# Editing a minibinder against PilZ

The target is the pilus assembly protein PilZ from Sulfitobacter.

Target sequence: MATEHDGTPTPPEVSENATESARLPRTALLGVFGSSAAPSALILLPRGDTQTVSVGDTVAGGRVEAIGDDRVVLSRMGRQQILRLPAG

Starting binder: HNNKKLDFRIRWAPGALEKYLSLKEIIELGMMLIAELVKDSGISTKRAFRRFYRILRRKLKKRKPGQTIDEIFNEAFDELIKELEKEIEKELAQ

A model of the two together, with the target as the first chain:
């Protein structure tokens, strides 16, 4: 005769605020790789996922215009943004 | 021609793989990178990845204090490239 009360309706709106700001990182460059002729980059997305991109792809609302040894150039809403590999 | 050497480089933000990717995601990234590494070379992706995975496992077991997963990944990838280039050179020397 066990009572089980795990059916609490906690799912909806509990403890959401405590973790939300920690899980929304800004877009960042994590790495560059590939051949000299066709480089790619690993991008950290605001939701914490990652995406591999090449020149011409869209990521985080911007188009990839160039990929260098330590940076990616995005164009977003008529502006350019440079993502750089962080210094260690 | 189709005799291109393996032209492939990797550079990570310091600690990026360790900070932002799970081990499963790092292995999946490795599979993707291996496919790109060998796609124009005639080398089997499946063989290359098995070899990479064996090297990676060995280096993870021998991880030194202060060594990041990023460093281990790069060391394993560099070792794989060296092994594959030796195989290509042997085949060309026939």
């Amino acid at each position: 005769m066990a009572t089980e009360h795990d059916g609490t309706p906690t799912p909806p709106e509990v403890s959401e605020n405590a973790t939300e700001s920690a899980r929304l990182p800004r877009t960042a460059l994590l790495g560059v790789f590939g051949s000299s002729a066709a480089p790619s980059a690993l991008i950290l997305l605001p939701r914490g996922d990652t995406q591999t991109v090449s020149v011409g792809d869209t990521v985080a609302g911007g188009r990839v215009e160039a990929i260098g040894d330590d940076r990616v150039v995005l164009s977003r809403m008529g502006r350019q943004q440079i993502l750089r590999l962080p210094a260690g | 021609h189709n005799n291109k050497k393996l032209d492939f480089r990797i550079r990570w933000a310091p600690g990026a793989l360790e900070k932002y990717l799970s081990l499963k995601e790092i292995i999946e990234l490795g599979m993707m990178l291996i496919a790109e590494l060998v796609k124009d070379s005639g080398i089997s992706t499946k063989r290359a990845f098995r070899r990479f995975y064996r090297i990676l496992r060995r280096k993870l077991k021998k991880r030194k204090p202060g060594q990041t997963i990023d460093e281990i990944f790069n060391e394993a990838f560099d070792e794989l490239i060296k092994e594959l280039e030796k195989e290509i050179e042997k085949e060309l020397a026939q």

Every structure and every effect on binding described here is a computational prediction, not a measurement.

## A13V

The binder edit A13V comes out behind the starting design, our baseline, in the prediction. Both alanine and valine at this loop position make a backbone hydrogen bond with target L30 and rest against target L30 and P86. The contacts do not explain the drop, though branched valine may fit less comfortably.

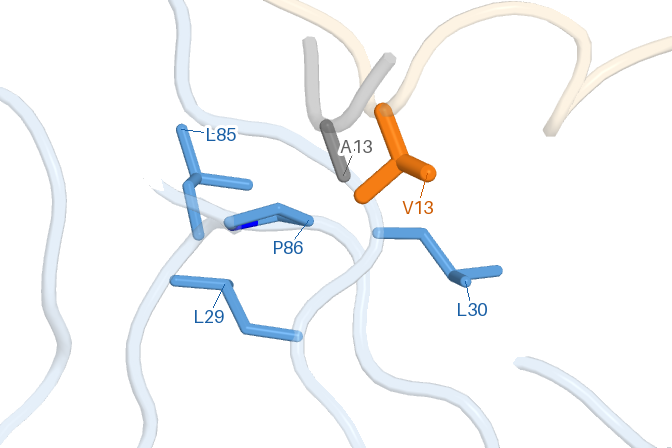
A13V beside target L30 and P86, with the old side chain gray, the new one orange and target residues blue. Each close-up shows one of several predicted models, with close polar atoms joined by dashes; only those that persist from model to model count as bonds in the text.

## R9K and I26K

Predicted binding is reduced when R9K and I26K are made together. Lysine at loop position 9 keeps the backbone hydrogen bond to target G34 but loses arginine's salt bridge to target D69. Position 26, in helix 2, has no lasting target contact before or after, though a charge there could disturb the binder's fold. Either edit could be responsible.

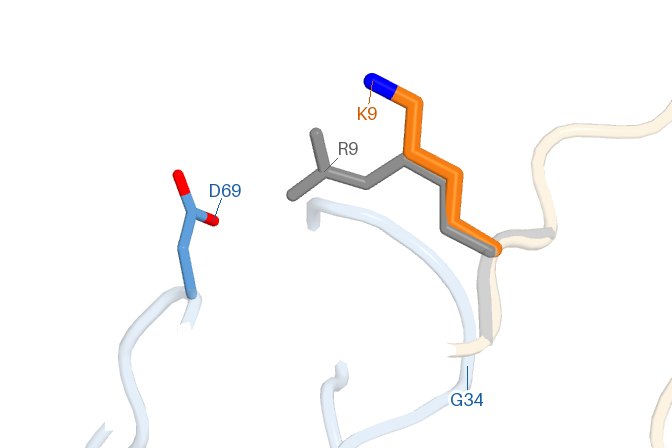
R9K with target G34 and D69.

## D7S

The D7S mutant falls behind in the prediction. The binder's loop aspartate lies against target S35 and hydrogen-bonds to target S36, including its backbone. Serine only grazes S35, probably because its short side chain cannot reproduce the carboxylate's hydrogen bonds.

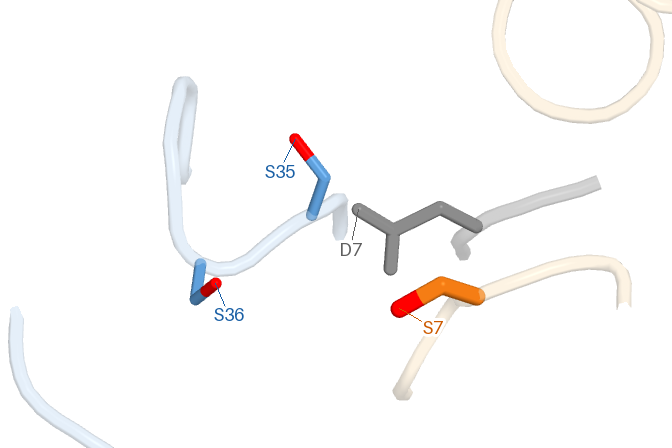
D7S next to target S35 and S36.

## W12Y and P14M

Together, W12Y and P14M sharply reduce predicted binding. In the baseline, W12 on the binder's strand covers target G31, F33 and L42, while P14 in the following loop meets target P86 and G88. The mutant cannot be placed reliably on the target. A smaller ring or a looser loop might be the cause.

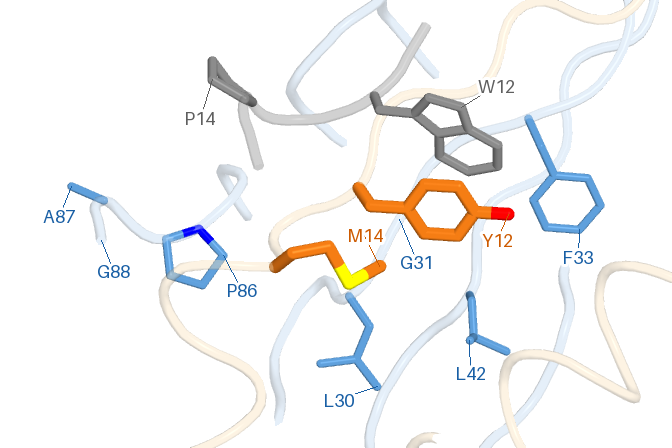
W12Y and P14M among target G31, F33, L42, P86 and G88.

## R11I and L29K

With R11I and L29K, the binder comes out behind in the prediction. Isoleucine at strand position 11 retains the backbone hydrogen bond to target V32 and adds packing against target V32, D69 and L85. In helix 2, L29 brushes target L42, and lysine also brushes target T52. Extra contact need not help: a nonpolar group beside acidic D69 may be costly, as may a charge near L42.

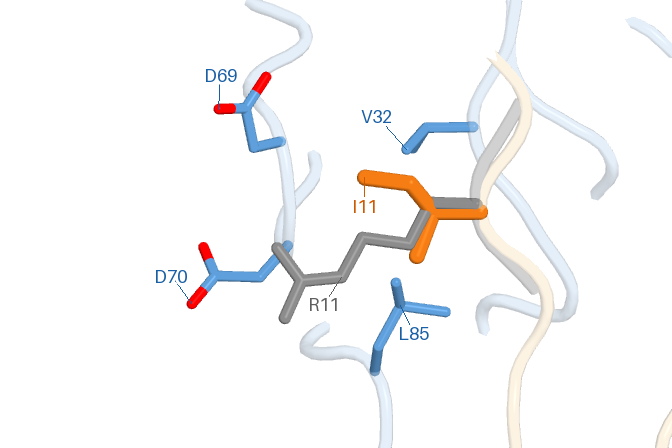
R11I with target V32, D69 and L85.

## D7K and Y20N

Pairing D7K with Y20N reduces predicted binding. Lysine gives up the hydrogen bonds to target S36 and only skims target G34 and S35. In helix 1, Y20 spans target L30 and L44, whereas the smaller, polar asparagine reaches only L30. Both losses plausibly contribute.

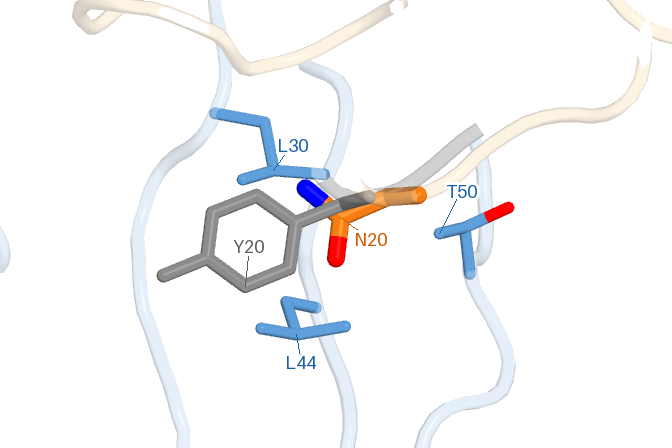
Y20N near target L30, L44 and T50.

## F8E

F8E puts the mutant far behind in the prediction. The binder's loop phenylalanine lies on target G34, where the lack of a side chain lets a ring approach the backbone. Glutamate finds no stable contact, and binder D7 also loses its hydrogen bonds to target S36. The ring therefore seems to hold the neighbouring loop in place.

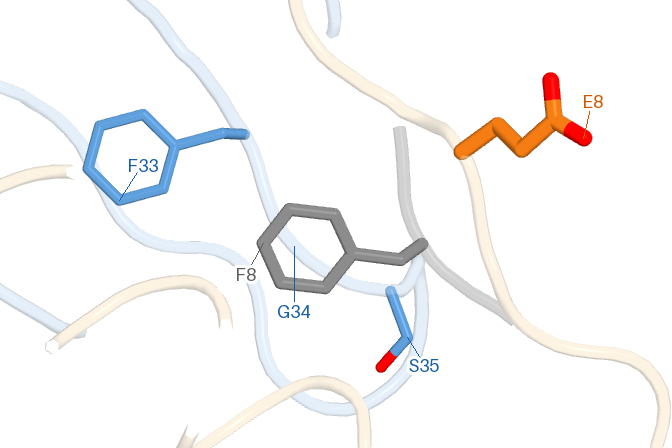
F8E alongside target F33, G34 and S35.

## R11W

Predicted binding is greatly reduced by R11W. Tryptophan preserves the backbone bond to target V32 and adds packing on target V32 and D69. However, binder R9 loses its salt bridge to D69, and binder D7 its bond to the backbone of target S36. The bulky ring probably displaces the preceding loop.

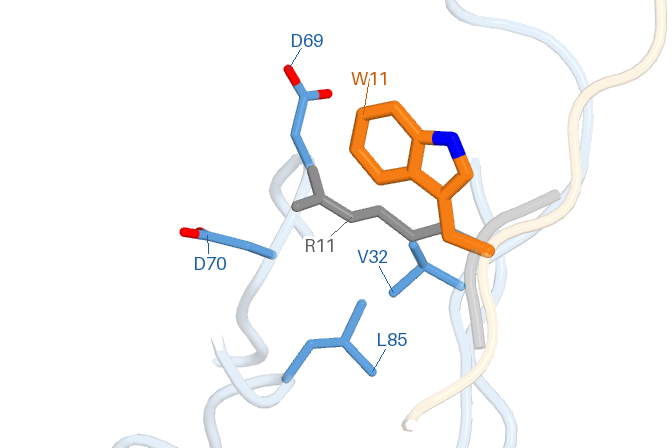
R11W beside target V32, D69 and L85.

## R11P and A13S

The mutant carrying R11P and A13S comes out far behind in the prediction. The original residues make backbone hydrogen bonds to target V32 and L30, respectively, while the mutant has no dependable bound arrangement. Proline lacks an amide hydrogen and suits strand pairing poorly, making it a likely culprit, but serine's share is unknown.

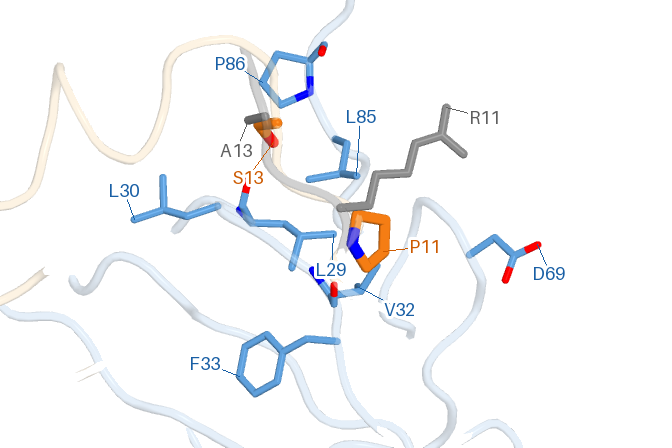
R11P and A13S, overlaid on the baseline's pose, near target L30, V32 and P86.

## M32R

M32R leaves predicted binding essentially unchanged, so the starting design remains the baseline. Methionine in helix 2 touches target F33 and T52, and arginine keeps only T52. This suggests that the methionine's contact with F33 is dispensable.

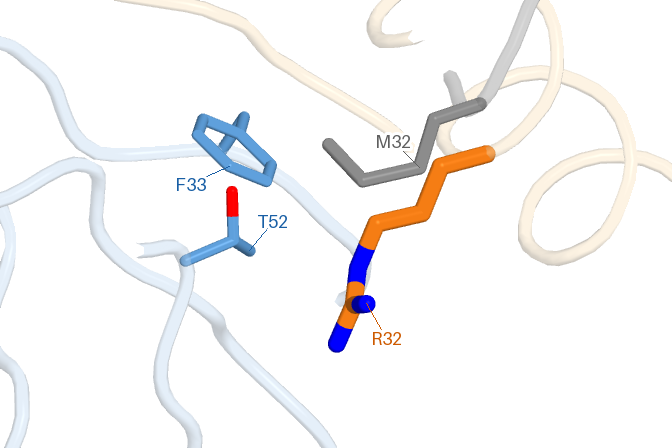
M32R with target F33 and T52.

## M32L and L56F

Predicted binding is improved by M32L with L56F, and both edits enter the baseline. Leucine does not maintain methionine's contacts with target F33 and T52, and position 56 in helix 3 has no regular target contact with either side chain. The contacts offer no reason for the gain. Better packing within the binder is possible, from either edit.

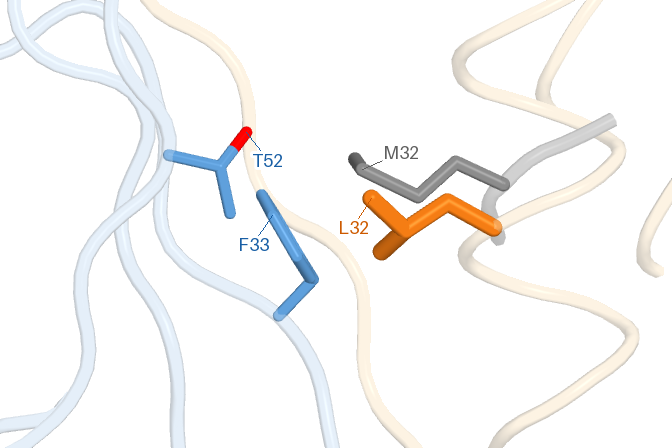
M32L near target F33 and T52.

## I81K

I81K comes out ahead of the new baseline in the prediction and is carried forward. Neither residue at this helix 4 position engages the target, but binder F8 now also rests on target F33. The effect appears indirect, perhaps a small shift in how the helices support the binding loop.

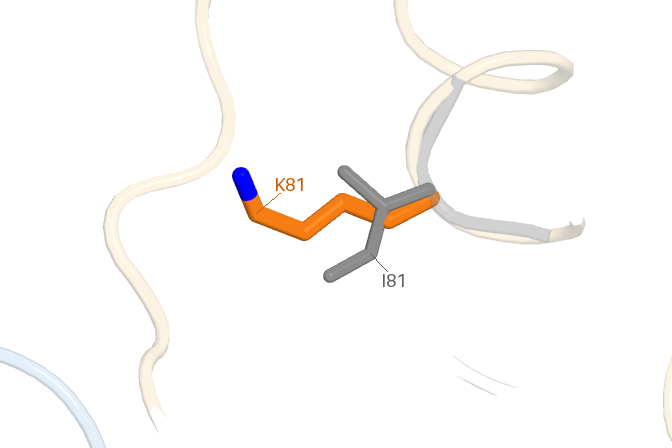
I81K, with the earlier binder superimposed on the mutant's pose and no target residue close enough to draw.

## A13Y and Y20P

A13Y with Y20P strongly reduces predicted binding. In the baseline, A13 fits against target L30 and P86, and Y20 against target L30 and L44. The mutant's position on the target is uncertain. Tyrosine may be too large for alanine's space, and proline may distort helix 1 as well as removing a ring.

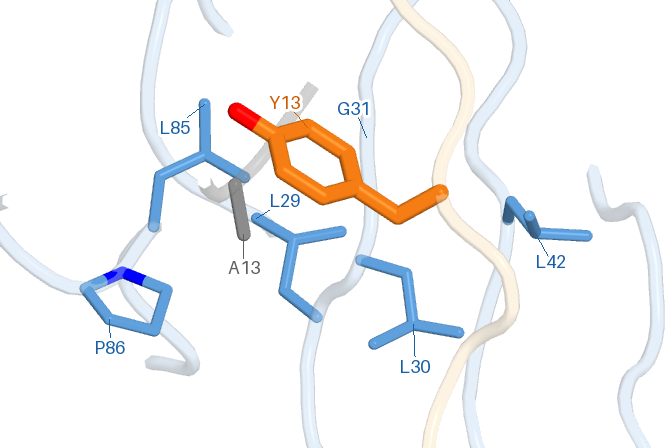
A13Y, overlaid on the baseline's pose, beside target L30 and P86.

## I10Y

Predicted binding is about the same with I10Y, and the edit is not kept. Isoleucine and tyrosine both lean on target F33 from the binder's strand, so the ring is apparently accommodated without adding much.

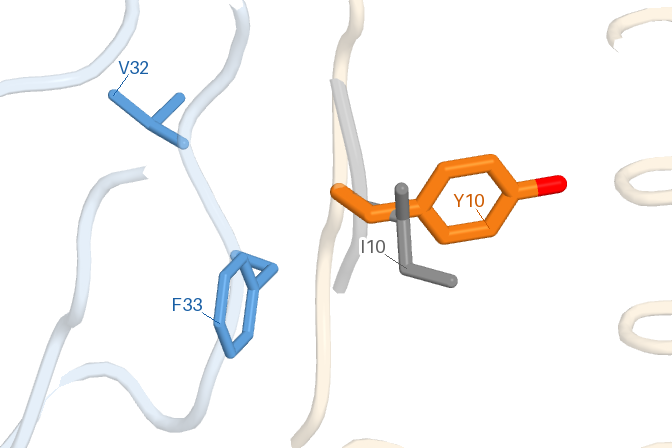
I10Y next to target V32 and F33.

## I10L and Y20M

The combination of I10L and Y20M lands far behind in the prediction. Leucine trades isoleucine's packing on target F33 for glancing contact with target V32 and F33. Methionine still reaches target L30 and L44, but a flexible chain may replace a flat ring poorly. Leucine also favors strands less than isoleucine does, so either edit could matter.

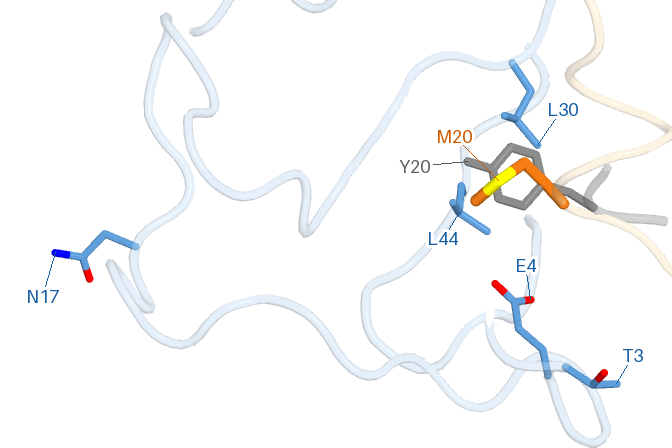
Y20M with target L30 and L44.

## R9K

On its own, R9K makes little difference to predicted binding and is not adopted. Both residues keep the backbone hydrogen bond to target G34, and binder L21 gains contact with target L42. In this baseline, arginine already lacks the salt bridge to target D69, so the result cannot tell us which edit hurt the earlier R9K and I26K mutant.

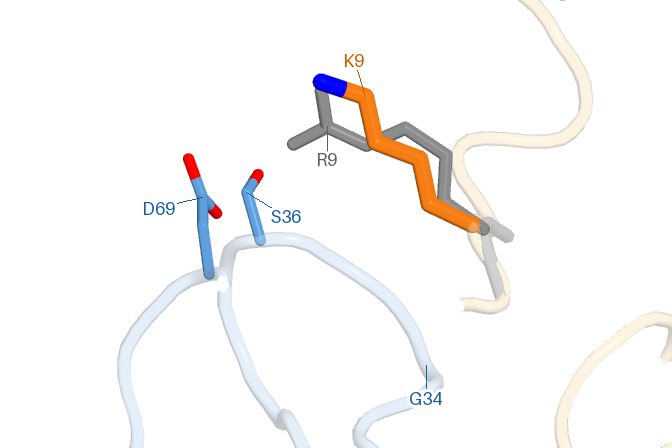
R9K among target G34, S36 and D69.

## F8N and Y20S

Predicted binding is much reduced by F8N and Y20S. Asparagine exchanges the ring's packing on target F33 and G34 for faint contact with target G34 and S35. Serine loses target L44 and scarcely reaches target L30. Binder L29 gains contact with target F33, apparently too little to offset replacing aromatic rings with small polar groups.

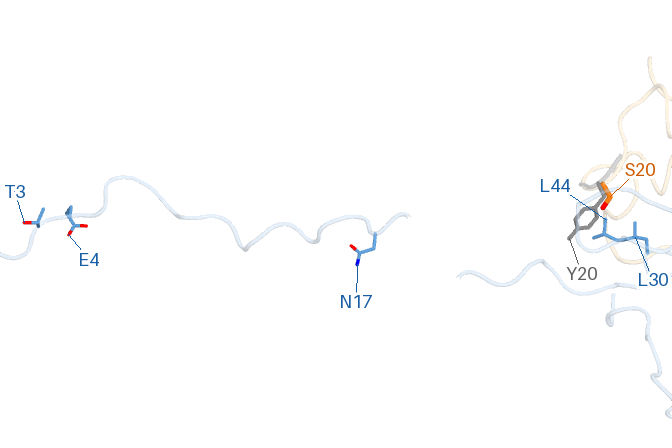
Y20S near target L30 and L44.

## D7T and W12Y

The D7T and W12Y mutant trails far behind in the prediction. It alters the binder's hydrogen-bonding partner for target S36 and its cover for target G31, F33 and L42, and no trustworthy complex emerges. Both mutants containing W12Y behave this way, which points to a need for tryptophan's broad ring, although that edit is never tested alone.

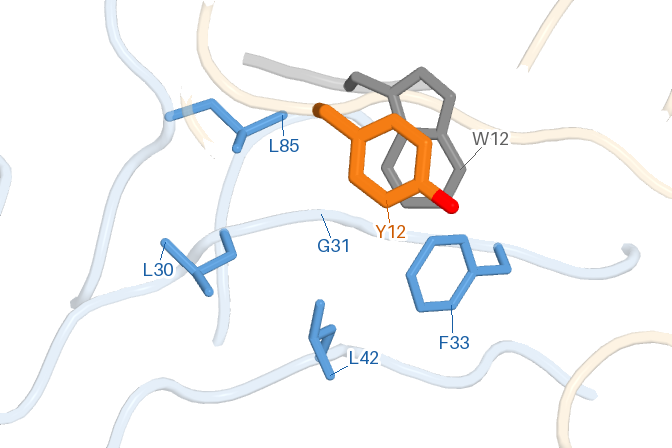
W12Y beside target G31, F33 and L42.

## L33M

L33M improves predicted binding and joins the baseline. Like leucine, methionine at this helix 2 position presses on target F33. Around that ring, binder L29 gains contact while binder I10 loses it. Flexible methionine may let the helix settle more snugly there.

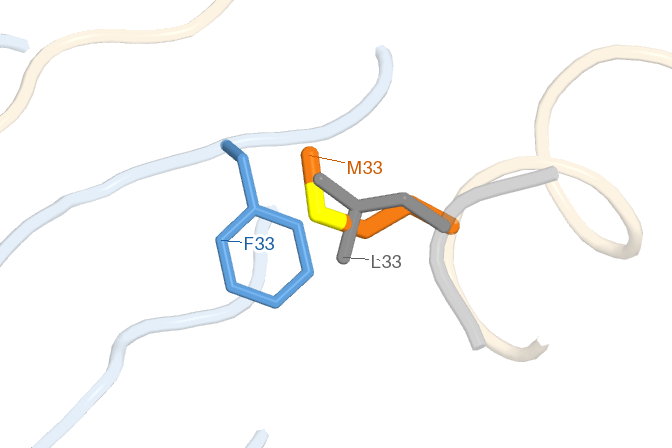
The binder edit L33M next to target F33.

## What this target wants from a binder

The best design carries M32L, L33M, L56F and I81K, and comes out far ahead of the start in the prediction.

Final binder: HNNKKLDFRIRWAPGALEKYLSLKEIIELGMLMIAELVKDSGISTKRAFRRFYRIFRRKLKKRKPGQTIDEIFNEAFDELKKELEKEIEKELAQ

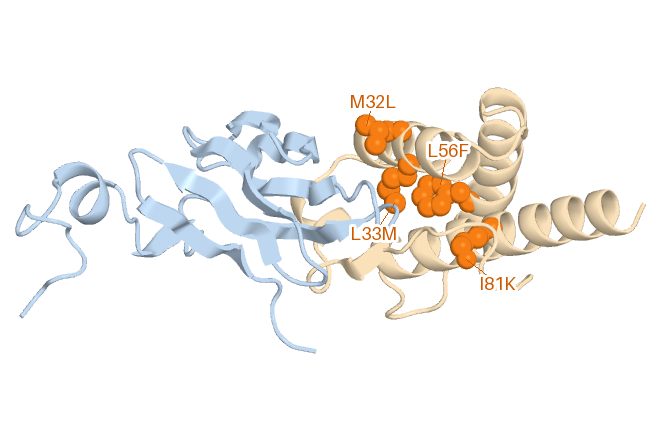
The whole final complex, with the target pale blue, the binder pale orange and side chains that differ from the start as orange spheres.

The predictions favor a binder that pairs its backbone with the target's, through hydrogen bonds from binder positions 9, 11 and 13 to target G34, V32 and L30. Along this stretch they favor aspartate at 7 for target S36, phenylalanine at 8 over target F33 and G34, small alanine at 13, and probably tryptophan at 12. Arginine fares best among the residues tried at 11, while 9 accepts lysine in the later baseline and 10 accepts tyrosine.

The binder's helices supply hydrophobic cover. Tyrosine appears preferred at 20, against target L30 and L44, though it is only ever replaced alongside another edit. In the final complex, binder L29, L32 and M33 all meet target F33, with L32 also reaching target T52. Positions away from the interface, such as 81, can improve predicted binding too.

The predictions argue against removing the loop's polar or aromatic anchors, adding bulk at 11 or 13 and, less certainly, putting proline in the strand or helix 1.